# Substitutions in a minibinder against a Bacillaceae glutaredoxin family protein

The target was a glutaredoxin family protein from Bacillaceae.

Target sequence: MTKITIFTQTGCYPCIVLKHWLQQEKIDFVEKNITEDEQALEEFKELNLEFTPVSYIEHKGVKHQVLGISQKKFSNILSS

Starting binder sequence: GKPIIYLRNLTLRREGGSYTLIITIDSSDGLEIIVRVRKKTKKDLKRKAKRKIRKVMRKLGREKLAEAIVETIDYKVNNQ

Predicted structure:
């Protein structure tokens, strides 16, 4: 079982790149846009995050965090 | 806490036999950081831009974020 959540901001170029790549690869994800969703912003601050995009990947019961657009890190995690 | 930042834009243009890369970083406190690099080759452009970004992020106390931005620079320059 795989769950992917990404934190984004409106106008964030690498957020757009990451979302587009995930969509092209048919990888399902939940987007939490901190510009447009106050609950997402509150959660983002609670996690002490300071930059977007940040992804949380739960795969086979293991939780991972990926900063930025690292497609290689995504692929490595999902292949494990 | 610290202002939340994101990479708004990377613009790559070819002008007069050289490449110009403009990197714009927005901050939640309204600060805008602009890094501009002009070089004759994409290799030198990437090298200089990464050095400048690492220096800026270090000065802001955000060294761990520099590599995510560096990765996006590689993506932008390699795909145009």
């Amino acid at each position: 079982m795989t769950k992917i959540t990404i934190f984004t901001q409106t106008g964030c170029y690498p957020c757009i790149v990451l979302k587009h790549w995930l969509q092209q690869e048919k990888i399902d994800f939940v987007e939490k846009n901190i510009t447009e969703d106050e609950q997402a912003l509150e959660e983002f601050k609670e996690l002490n995050l300071e930059f977007t995009p940040v992804s949380y990947i739960e795969h086979k019961g293991v939780k991972h965090q990926v900063l930025g657009i690292s497609q290689k890190k995504f692929s490595n995690i999902l292949s494990s | 806490g610290k202002p939340i930042i994101y990479l708004r834009n990377l613009t790559l243009r070819r002008e007069g036999g050289s490449y110009t890369l403009i990197i714009t970083i927005d901050s939640s406190d309204g600060l805008e950081i602009i890094v501009r690099v002009r070089k004759k080759t994409k290799k030198d452009l990437k090298r200089k831009a990464k050095r400048k970004i690492r220096k800026v992020m270090r000065k802001l106390g955000r060294e761990k974020l520099a590599e995510a931005i560096v990765e996006t620079i590689d993506y932008k320059v390699n795909n145009q």

All structures and changes in binding described here were predicted by a computational model, and none was measured.

## Round 1: I69W

The substitution I69W made the design less likely to bind, by the model, and was dropped. Ile69, in the binder's second helix, had rested against target Phe51, whereas tryptophan only grazed target Phe51 and Thr52. Binder Ile5 also lost its contact with Phe51 and its backbone hydrogen bond to target Gln9, suggesting that the bulky indole disturbed the binder's first strand.

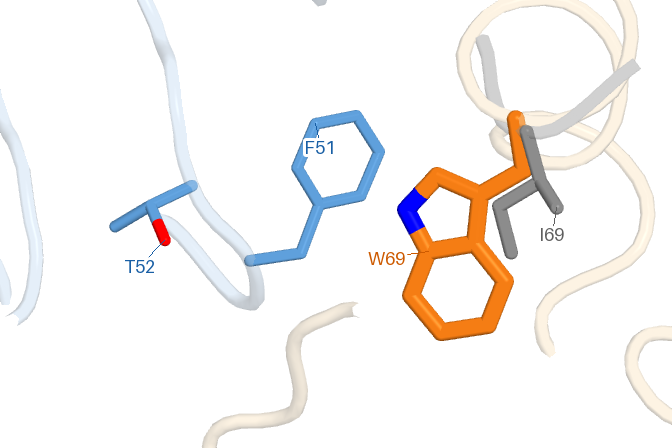
I69W beside target Phe51 and Thr52, with the old side chain in gray, the new one in orange and target residues in blue. Here and below, any dashes link polar atoms that lie close in one sampled model; a bond that most other predictions lack is treated as absent in the text.

## Round 2: E71I

With E71I, the model judged binding far less likely, so the starting design remained the running best. Glu71, in the binder's second helix, had touched target Ile69 and Ser70 and hydrogen-bonded to the serine's side chain and backbone. Isoleucine kept only the Ile69 contact, and binder Ile5 lost its backbone bond to target Gln9. A nonpolar side chain probably suited the surroundings of Ser70 poorly.

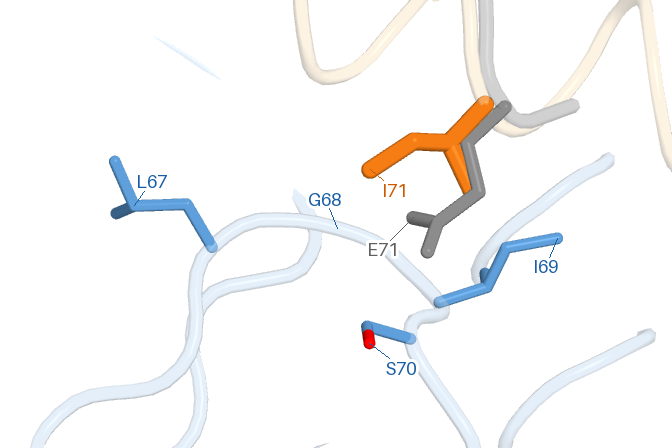
E71I beside target Leu67, Gly68, Ile69 and Ser70.

## Round 3: L65Y

L65Y gave a design more likely to bind, by the model, and it became the running best. Leu65, in the binder's second helix, had lain against target Glu50 and Phe51. Tyrosine kept both and reached target Leu67, while binder Ala68 also met Leu67 and binder Lys2 met Glu50. The larger ring appeared to cover this partly hydrophobic patch more fully.

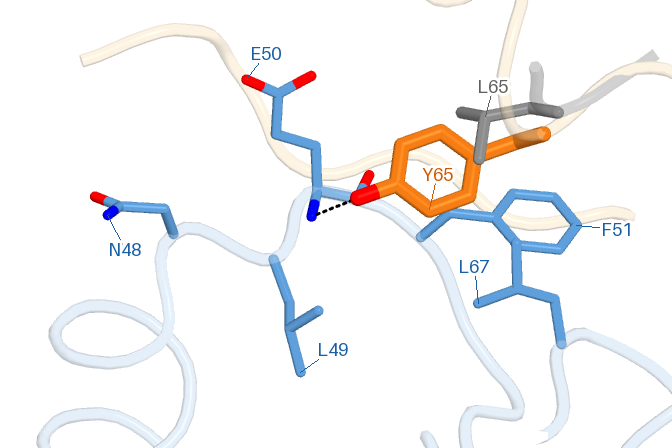
L65Y with target Asn48, Leu49, Glu50, Phe51 and Leu67.

## Round 4: I5E/L7N

Predicted binding became far less likely with I5E/L7N, and the pair was discarded. In the binder's first strand, Ile5 and Leu7 had covered target Phe51 and Pro14, while their backbones bonded to those of target Glu50 and Tyr13. The variant could not be placed reliably, leaving its contacts unknown. Polar side chains plausibly removed the hydrophobic support for this backbone pairing, though neither substitution was tested alone.

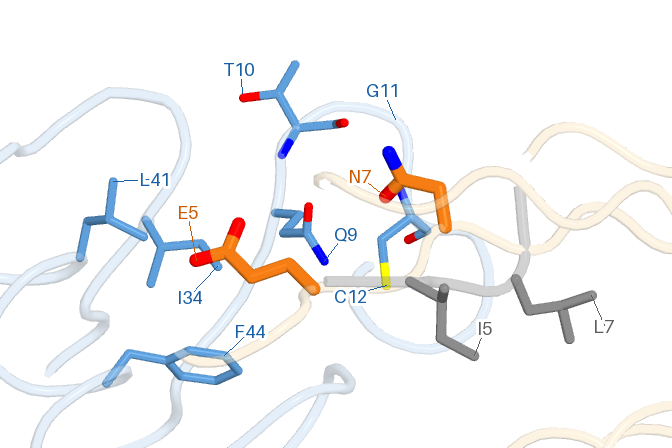
I5E/L7N laid onto the earlier design's pose, near target Gln9, Cys12, Ile34 and Phe44.

## Round 5: Y65F/Y75L

The model rated Y65F/Y75L far less likely to bind, and both tyrosines stayed in the binder's second helix. Phenylalanine at 65 retained target Glu50, Phe51 and Leu67, but leucine at 75 lost target Val17 and kept only target Ile69. Binder Thr72 gained that isoleucine, and binder Ala68 lost Leu67. Shorter reach at 75 was a plausible cause, although the missing hydroxyl at 65 may have contributed.

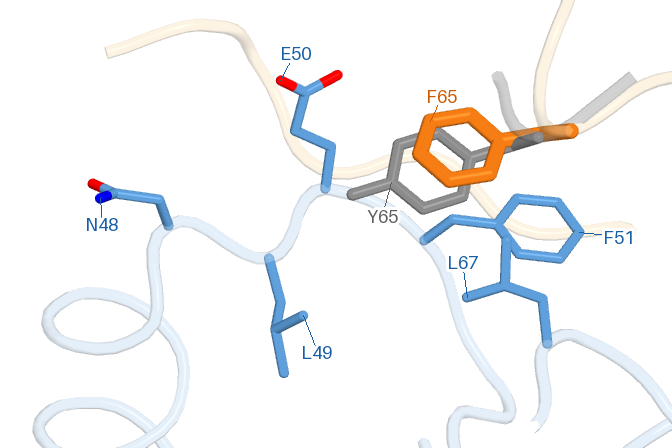
Y65F near target Glu50, Phe51 and Leu67.

## Round 6: I4K/L7T

I4K/L7T lowered the modelled likelihood of binding and was not kept. Ile4, in a binder loop, had contacted target Ile34, Phe44 and Glu50, and lysine gave up Ile34. Threonine at binder position 7 preserved the backbone bond to target Tyr13 and the contact with target Pro14. Both substitutions put more polar groups against nonpolar surfaces, so either could have been responsible.

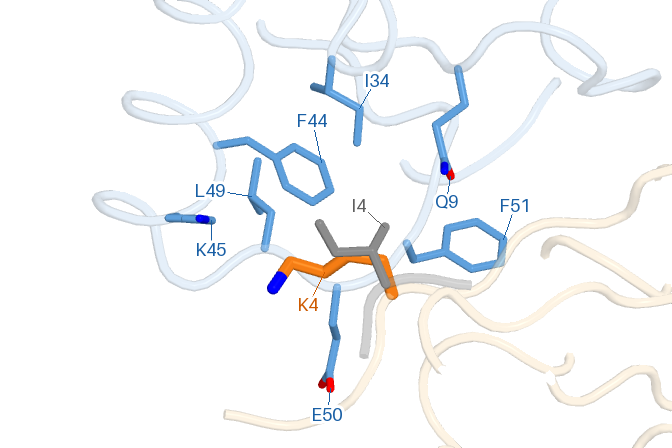
I4K among target Ile34, Phe44, Lys45 and Glu50.

## Round 7: L10V/E71N

The L10V/E71N variant was less likely to bind than the running best, by the model, and was set aside. Leu10, in the binder's first strand, had leaned on target Tyr13, which the shorter valine hardly reached. Binder Glu71 had contacted target Ser70, whereas asparagine only skimmed target Ile69 and Ser70. The cost may have come from reduced cover of Tyr13, the lost negative charge, or both.

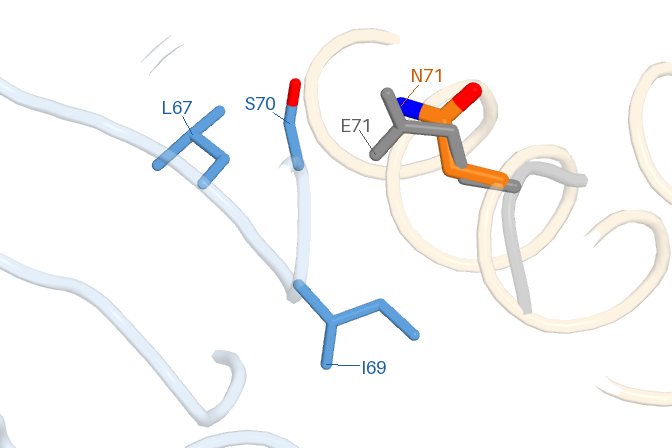
E71N beside target Leu67, Ile69 and Ser70.

## Round 8: Y75I

On its own, Y75I left the design far less likely to bind in the model, and tyrosine was retained. Like leucine earlier, isoleucine touched target Ile69 but lost target Val17, and binder Ala68 again lost target Leu67. A bond from binder Glu71 to the target Ser70 backbone and a contact between binder Thr72 and target Ile69 did not compensate. The long aromatic side chain seemed necessary to span the two nonpolar target residues.

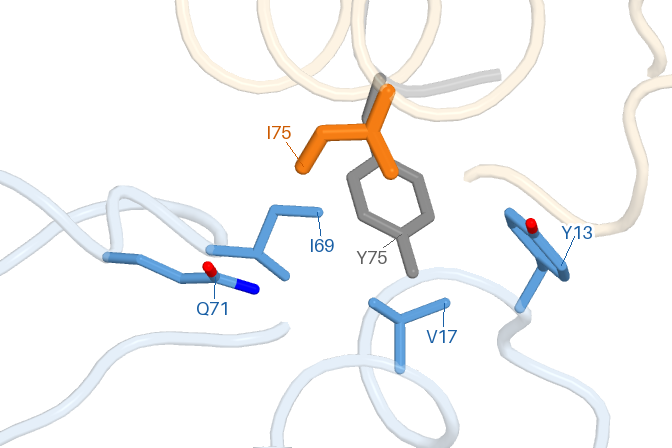
Y75I with target Tyr13, Val17, Ile69 and Gln71.

## Round 9: I4P/Y65L

By the model, I4P/Y65L was far less likely to bind, leaving the running best unchanged. Proline in the binder's loop lost target Ile34, and leucine at 65 held only target Phe51. The contacts that binder Lys2 and Ala68 had gained in round 3 disappeared, although binder Glu71 engaged target Ile69 and the Ser70 backbone. Undoing L65Y probably explained part of the decline, with proline's share unresolved.

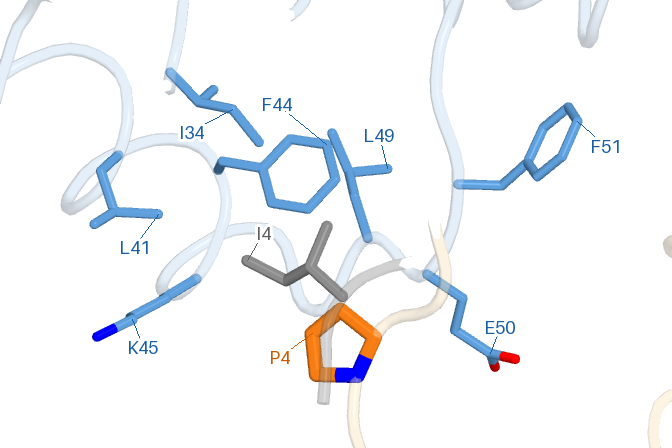
I4P near target Ile34, Leu41, Phe44 and Glu50.

## Round 10: Y6H/E71D

Y6H/E71D raised the predicted likelihood of binding, and both substitutions were carried forward. Tyr6, in the binder's first strand, had lain against target Gln9, Gly11 and Cys12. Histidine still touched Gln9 and Cys12 and added hydrogen bonds to Gln9 and the Gly11 backbone. Aspartate at binder position 71 kept the negative charge but made only marginal contact with target Ile69 and Ser70. The imidazole's fit to this polar loop offered the readier explanation, though it was not isolated.

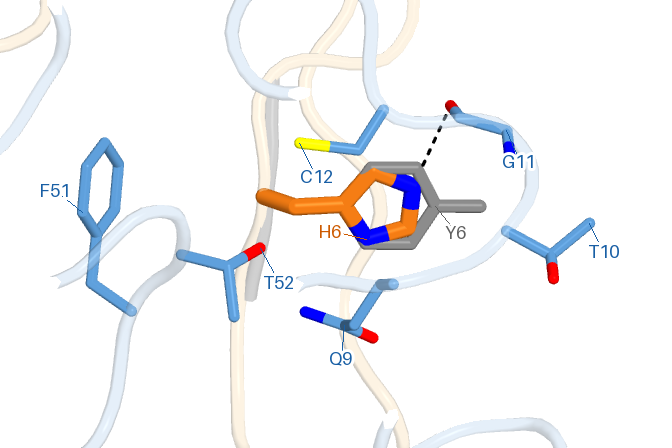
Y6H beside target Gln9, Thr10, Gly11 and Cys12.

## Round 11: L7I/R62K

The model found L7I/R62K more likely to bind, making it the running best. Binder Ile7 kept leucine's backbone bond to target Tyr13 and contact with target Pro14. In the binder's second helix, Lys62 formed a salt bridge with target Glu50, which arginine by then scarcely reached. The backbone of binder Ile5 also gained bonds to target Gln9 and Thr52. A β-branched residue may have steadied the strand, the charge pair may have helped, or both.

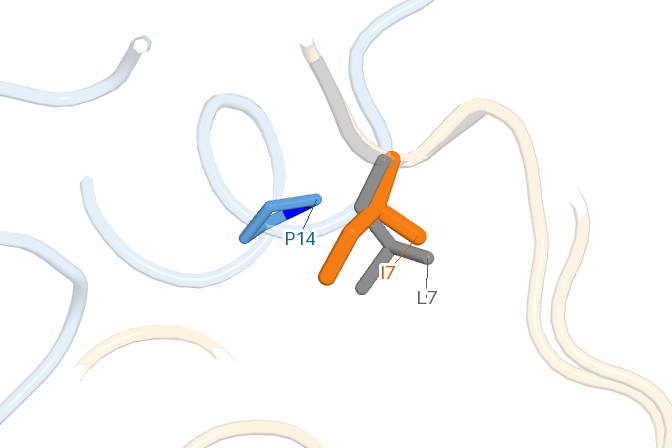
L7I next to target Pro14.

## Round 12: I4P/T72V

Binding was far less likely with I4P/T72V, according to the model, and neither substitution was adopted. Binder Pro4 this time kept target Ile34, Phe44 and Glu50, and Val72 in the binder's second helix added target Pro14 to threonine's contacts with target Tyr13 and Ile69. However, hydrogen bonds from binder Ile5 to target Gln9 and from binder Tyr65 to the target Glu50 backbone were lost. Proline may have strained the entry to the strand, or the threonine hydroxyl may have mattered.

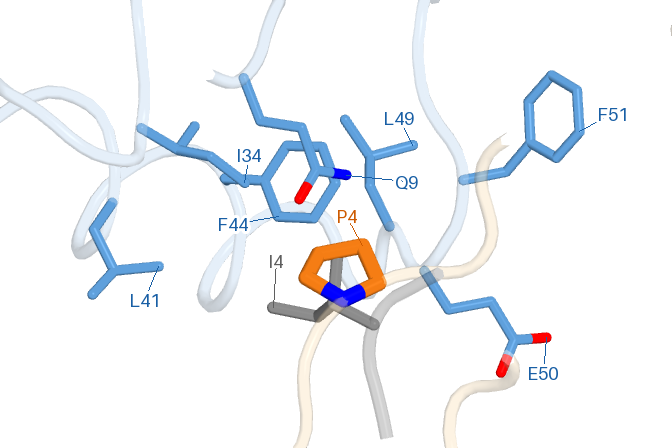
I4P with target Gln9, Ile34, Phe44 and Glu50.

## Round 13: P3L/N9S

P3L/N9S was about as likely to bind as the running best, by the model, and was not taken up. Binder loop position 3 remained at the fringe of target Glu50, as did strand position 9 at target Tyr13. Binder Ile4 lost target Ile34, and binder Ile5 lost its backbone bond to target Thr52, so these particular contacts were apparently dispensable here.

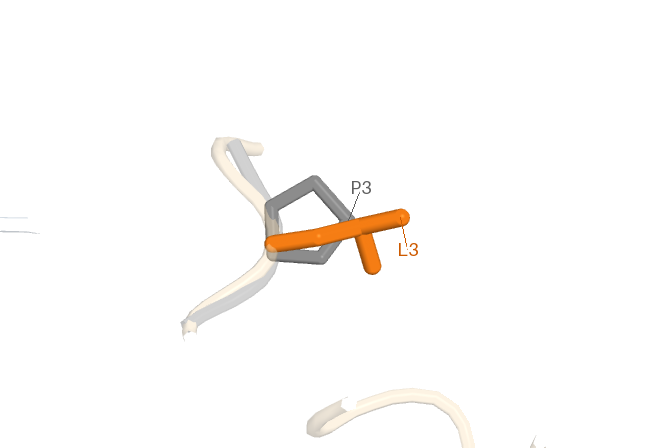
P3L, with no target residue close enough to be drawn.

## Round 14: I7A/K62R

The predicted likelihood of binding fell sharply with I7A/K62R, which was rejected. Binder Ala7 still bonded to target Tyr13 and touched target Pro14, but binder Arg62 lacked the salt bridge to target Glu50. Binder His6 lost its bond to target Gly11, and binder Thr72 shifted from target Ile69 to Pro14. Alanine's smaller surface and the broken charge pair could each have contributed.

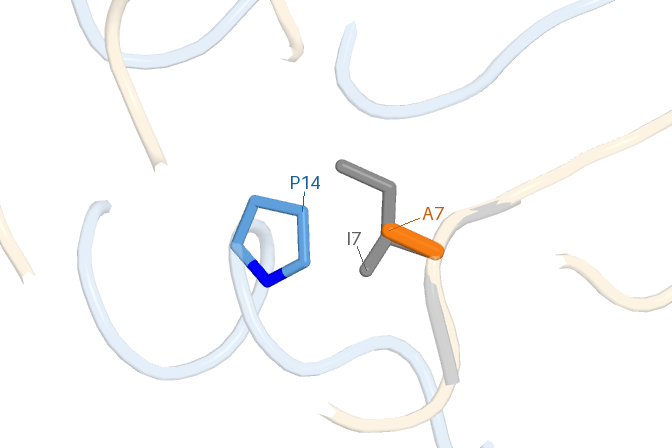
I7A next to target Pro14.

## Round 15: I5N/H6V

I5N/H6V produced a design far less likely to bind, by the model, and went no further. Binder Asn5 added a hydrogen bond to the target Glu50 backbone but lost the pairing with target Thr52. Binder Val6 could not make histidine's bonds to target Gln9 and Gly11. Around target Phe51, binder Ile25 and Met57 came into contact as binder Ala68 withdrew. The exchange probably mismatched both sites, placing an amide against Phe51 and a hydrocarbon against the polar loop.

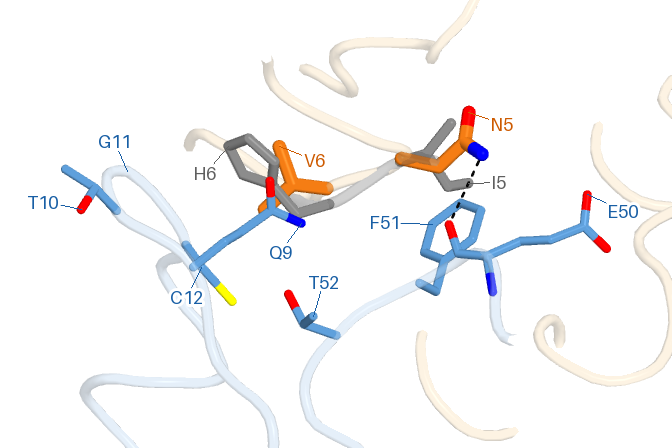
I5N/H6V with target Gln9, Gly11, Cys12, Glu50, Phe51 and Thr52.

## Round 16: G61K/K64R

The model saw essentially no change in the likelihood of binding with G61K/K64R, and the running best stood. Lysine at binder loop position 61, like glycine, only brushed target Glu50. In the binder's second helix, Lys64 had lightly touched target Leu67, and arginine added equally faint contacts with target Asn48, Leu49 and Gln65. Both positions seemed too peripheral to matter much.

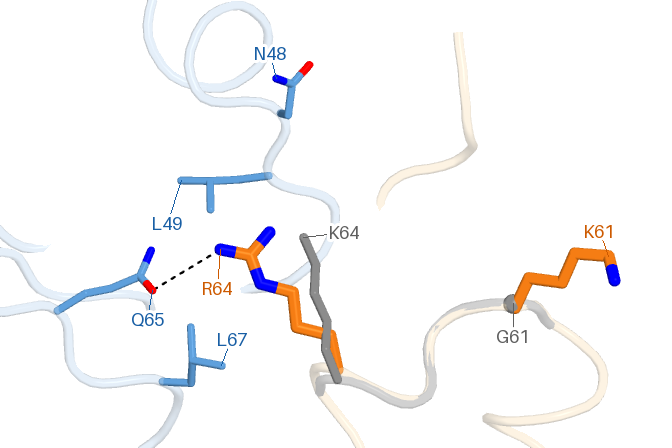
G61K/K64R with target Asn48, Leu49, Gln65 and Leu67.

## Round 17: K2M/G61S

K2M/G61S left binding about equally likely in the model and was not retained. Both sites lay in binder loops. Methionine at 2 rested against target Glu50 as lysine had, and serine at 61 stayed at the edge of that residue. The positive charge of binder Lys2 therefore appeared to contribute little.

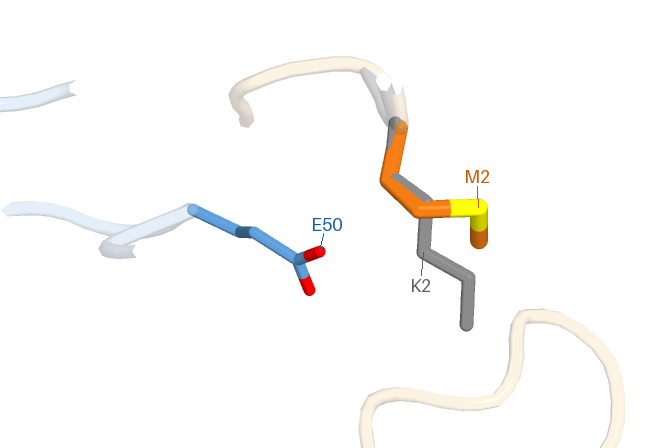
K2M beside target Glu50.

## Round 18: I5Y/L10F

With I5Y/L10F, the design was far less likely to bind, by the model, and the running best was kept. Binder Tyr5 preserved the backbone bonds and the contact with target Phe51, and binder Phe10 still met target Tyr13. Nearby, binder Ile4 lost target Glu50, binder His6 its bond to target Gly11, and binder Ala68 its contact with Phe51, while binder Ile7 gained Phe51 and binder Lys62 pressed against Glu50. The direct contacts did not explain the decline, but these shifts suggested crowding by the larger rings.

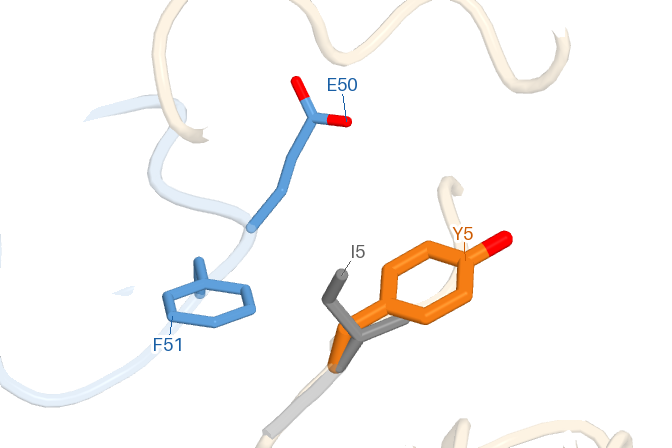
I5Y beside target Glu50 and Phe51.

## Round 19: K2S/E63P

K2S/E63P made no appreciable difference to the modelled likelihood of binding and was not carried forward. Serine at binder position 2 kept the contact with target Glu50 and added a hydrogen bond to it, while position 63, in the binder's second helix, had no consistent target contact before or after. A hydrogen bond from a loop may have gained little in competition with water.

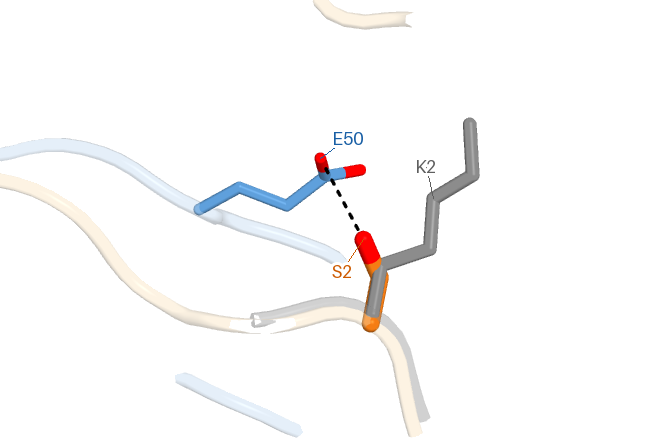
K2S beside target Glu50.

## The final design: Y6H/L7I/R62K/L65Y/E71D

The overall best was the design from round 11, which was far more likely to bind than the starting design, by the model, and had a confidently predicted interface.

Final binder sequence: GKPIIHIRNLTLRREGGSYTLIITIDSSDGLEIIVRVRKKTKKDLKRKAKRKIRKVMRKLGKEKYAEAIVDTIDYKVNNQ

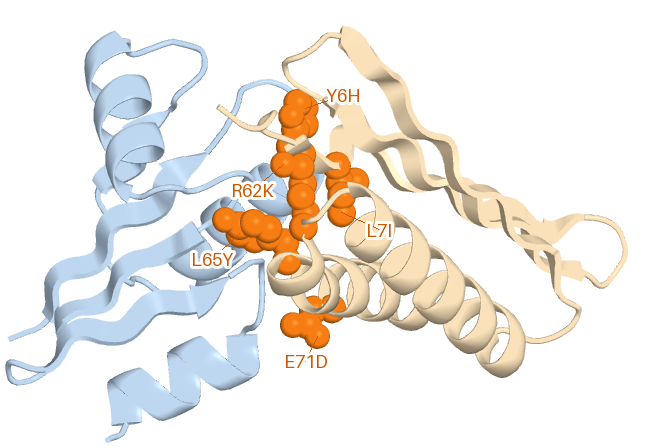
The whole final complex, with the target in pale blue, the binder in pale orange and the side chains that differ from the start as orange spheres.

## What the predictions favored

The predictions favored a binder strand whose backbone bonded to target Gln9, Tyr13, Glu50 and Thr52, supported by medium-sized aliphatic side chains. Binder Ile4 lay against target Ile34 and Phe44, and binder Ile5, Ile7 and Leu10 covered target Phe51, Pro14 and Tyr13, respectively. Among them, binder His6 supplied hydrogen bonds to target Gln9 and Gly11. These preferences came from paired substitutions, so the share of each position remained uncertain.

On the binder's second helix, the clearest preferences were for tyrosine at 65, across target Glu50, Phe51 and Leu67, and at 75, between target Val17 and Ile69. The favored design also had lysine at 62 to pair with target Glu50, isoleucine at 69 against target Phe51, an acidic residue at 71 near target Ser70, and threonine at 72 against target Tyr13.

The model disfavored tryptophan at binder position 69, isoleucine at 71 and aliphatic replacements at 75. It also disfavored variants carrying proline or lysine at 4, polar residues at 5 or 7, shortened side chains at 7 or 10, or aromatic rings at 5 and 10 together. The substitutions tried at binder positions 2, 3, 9, 61, 63 and 64 left predicted binding about the same.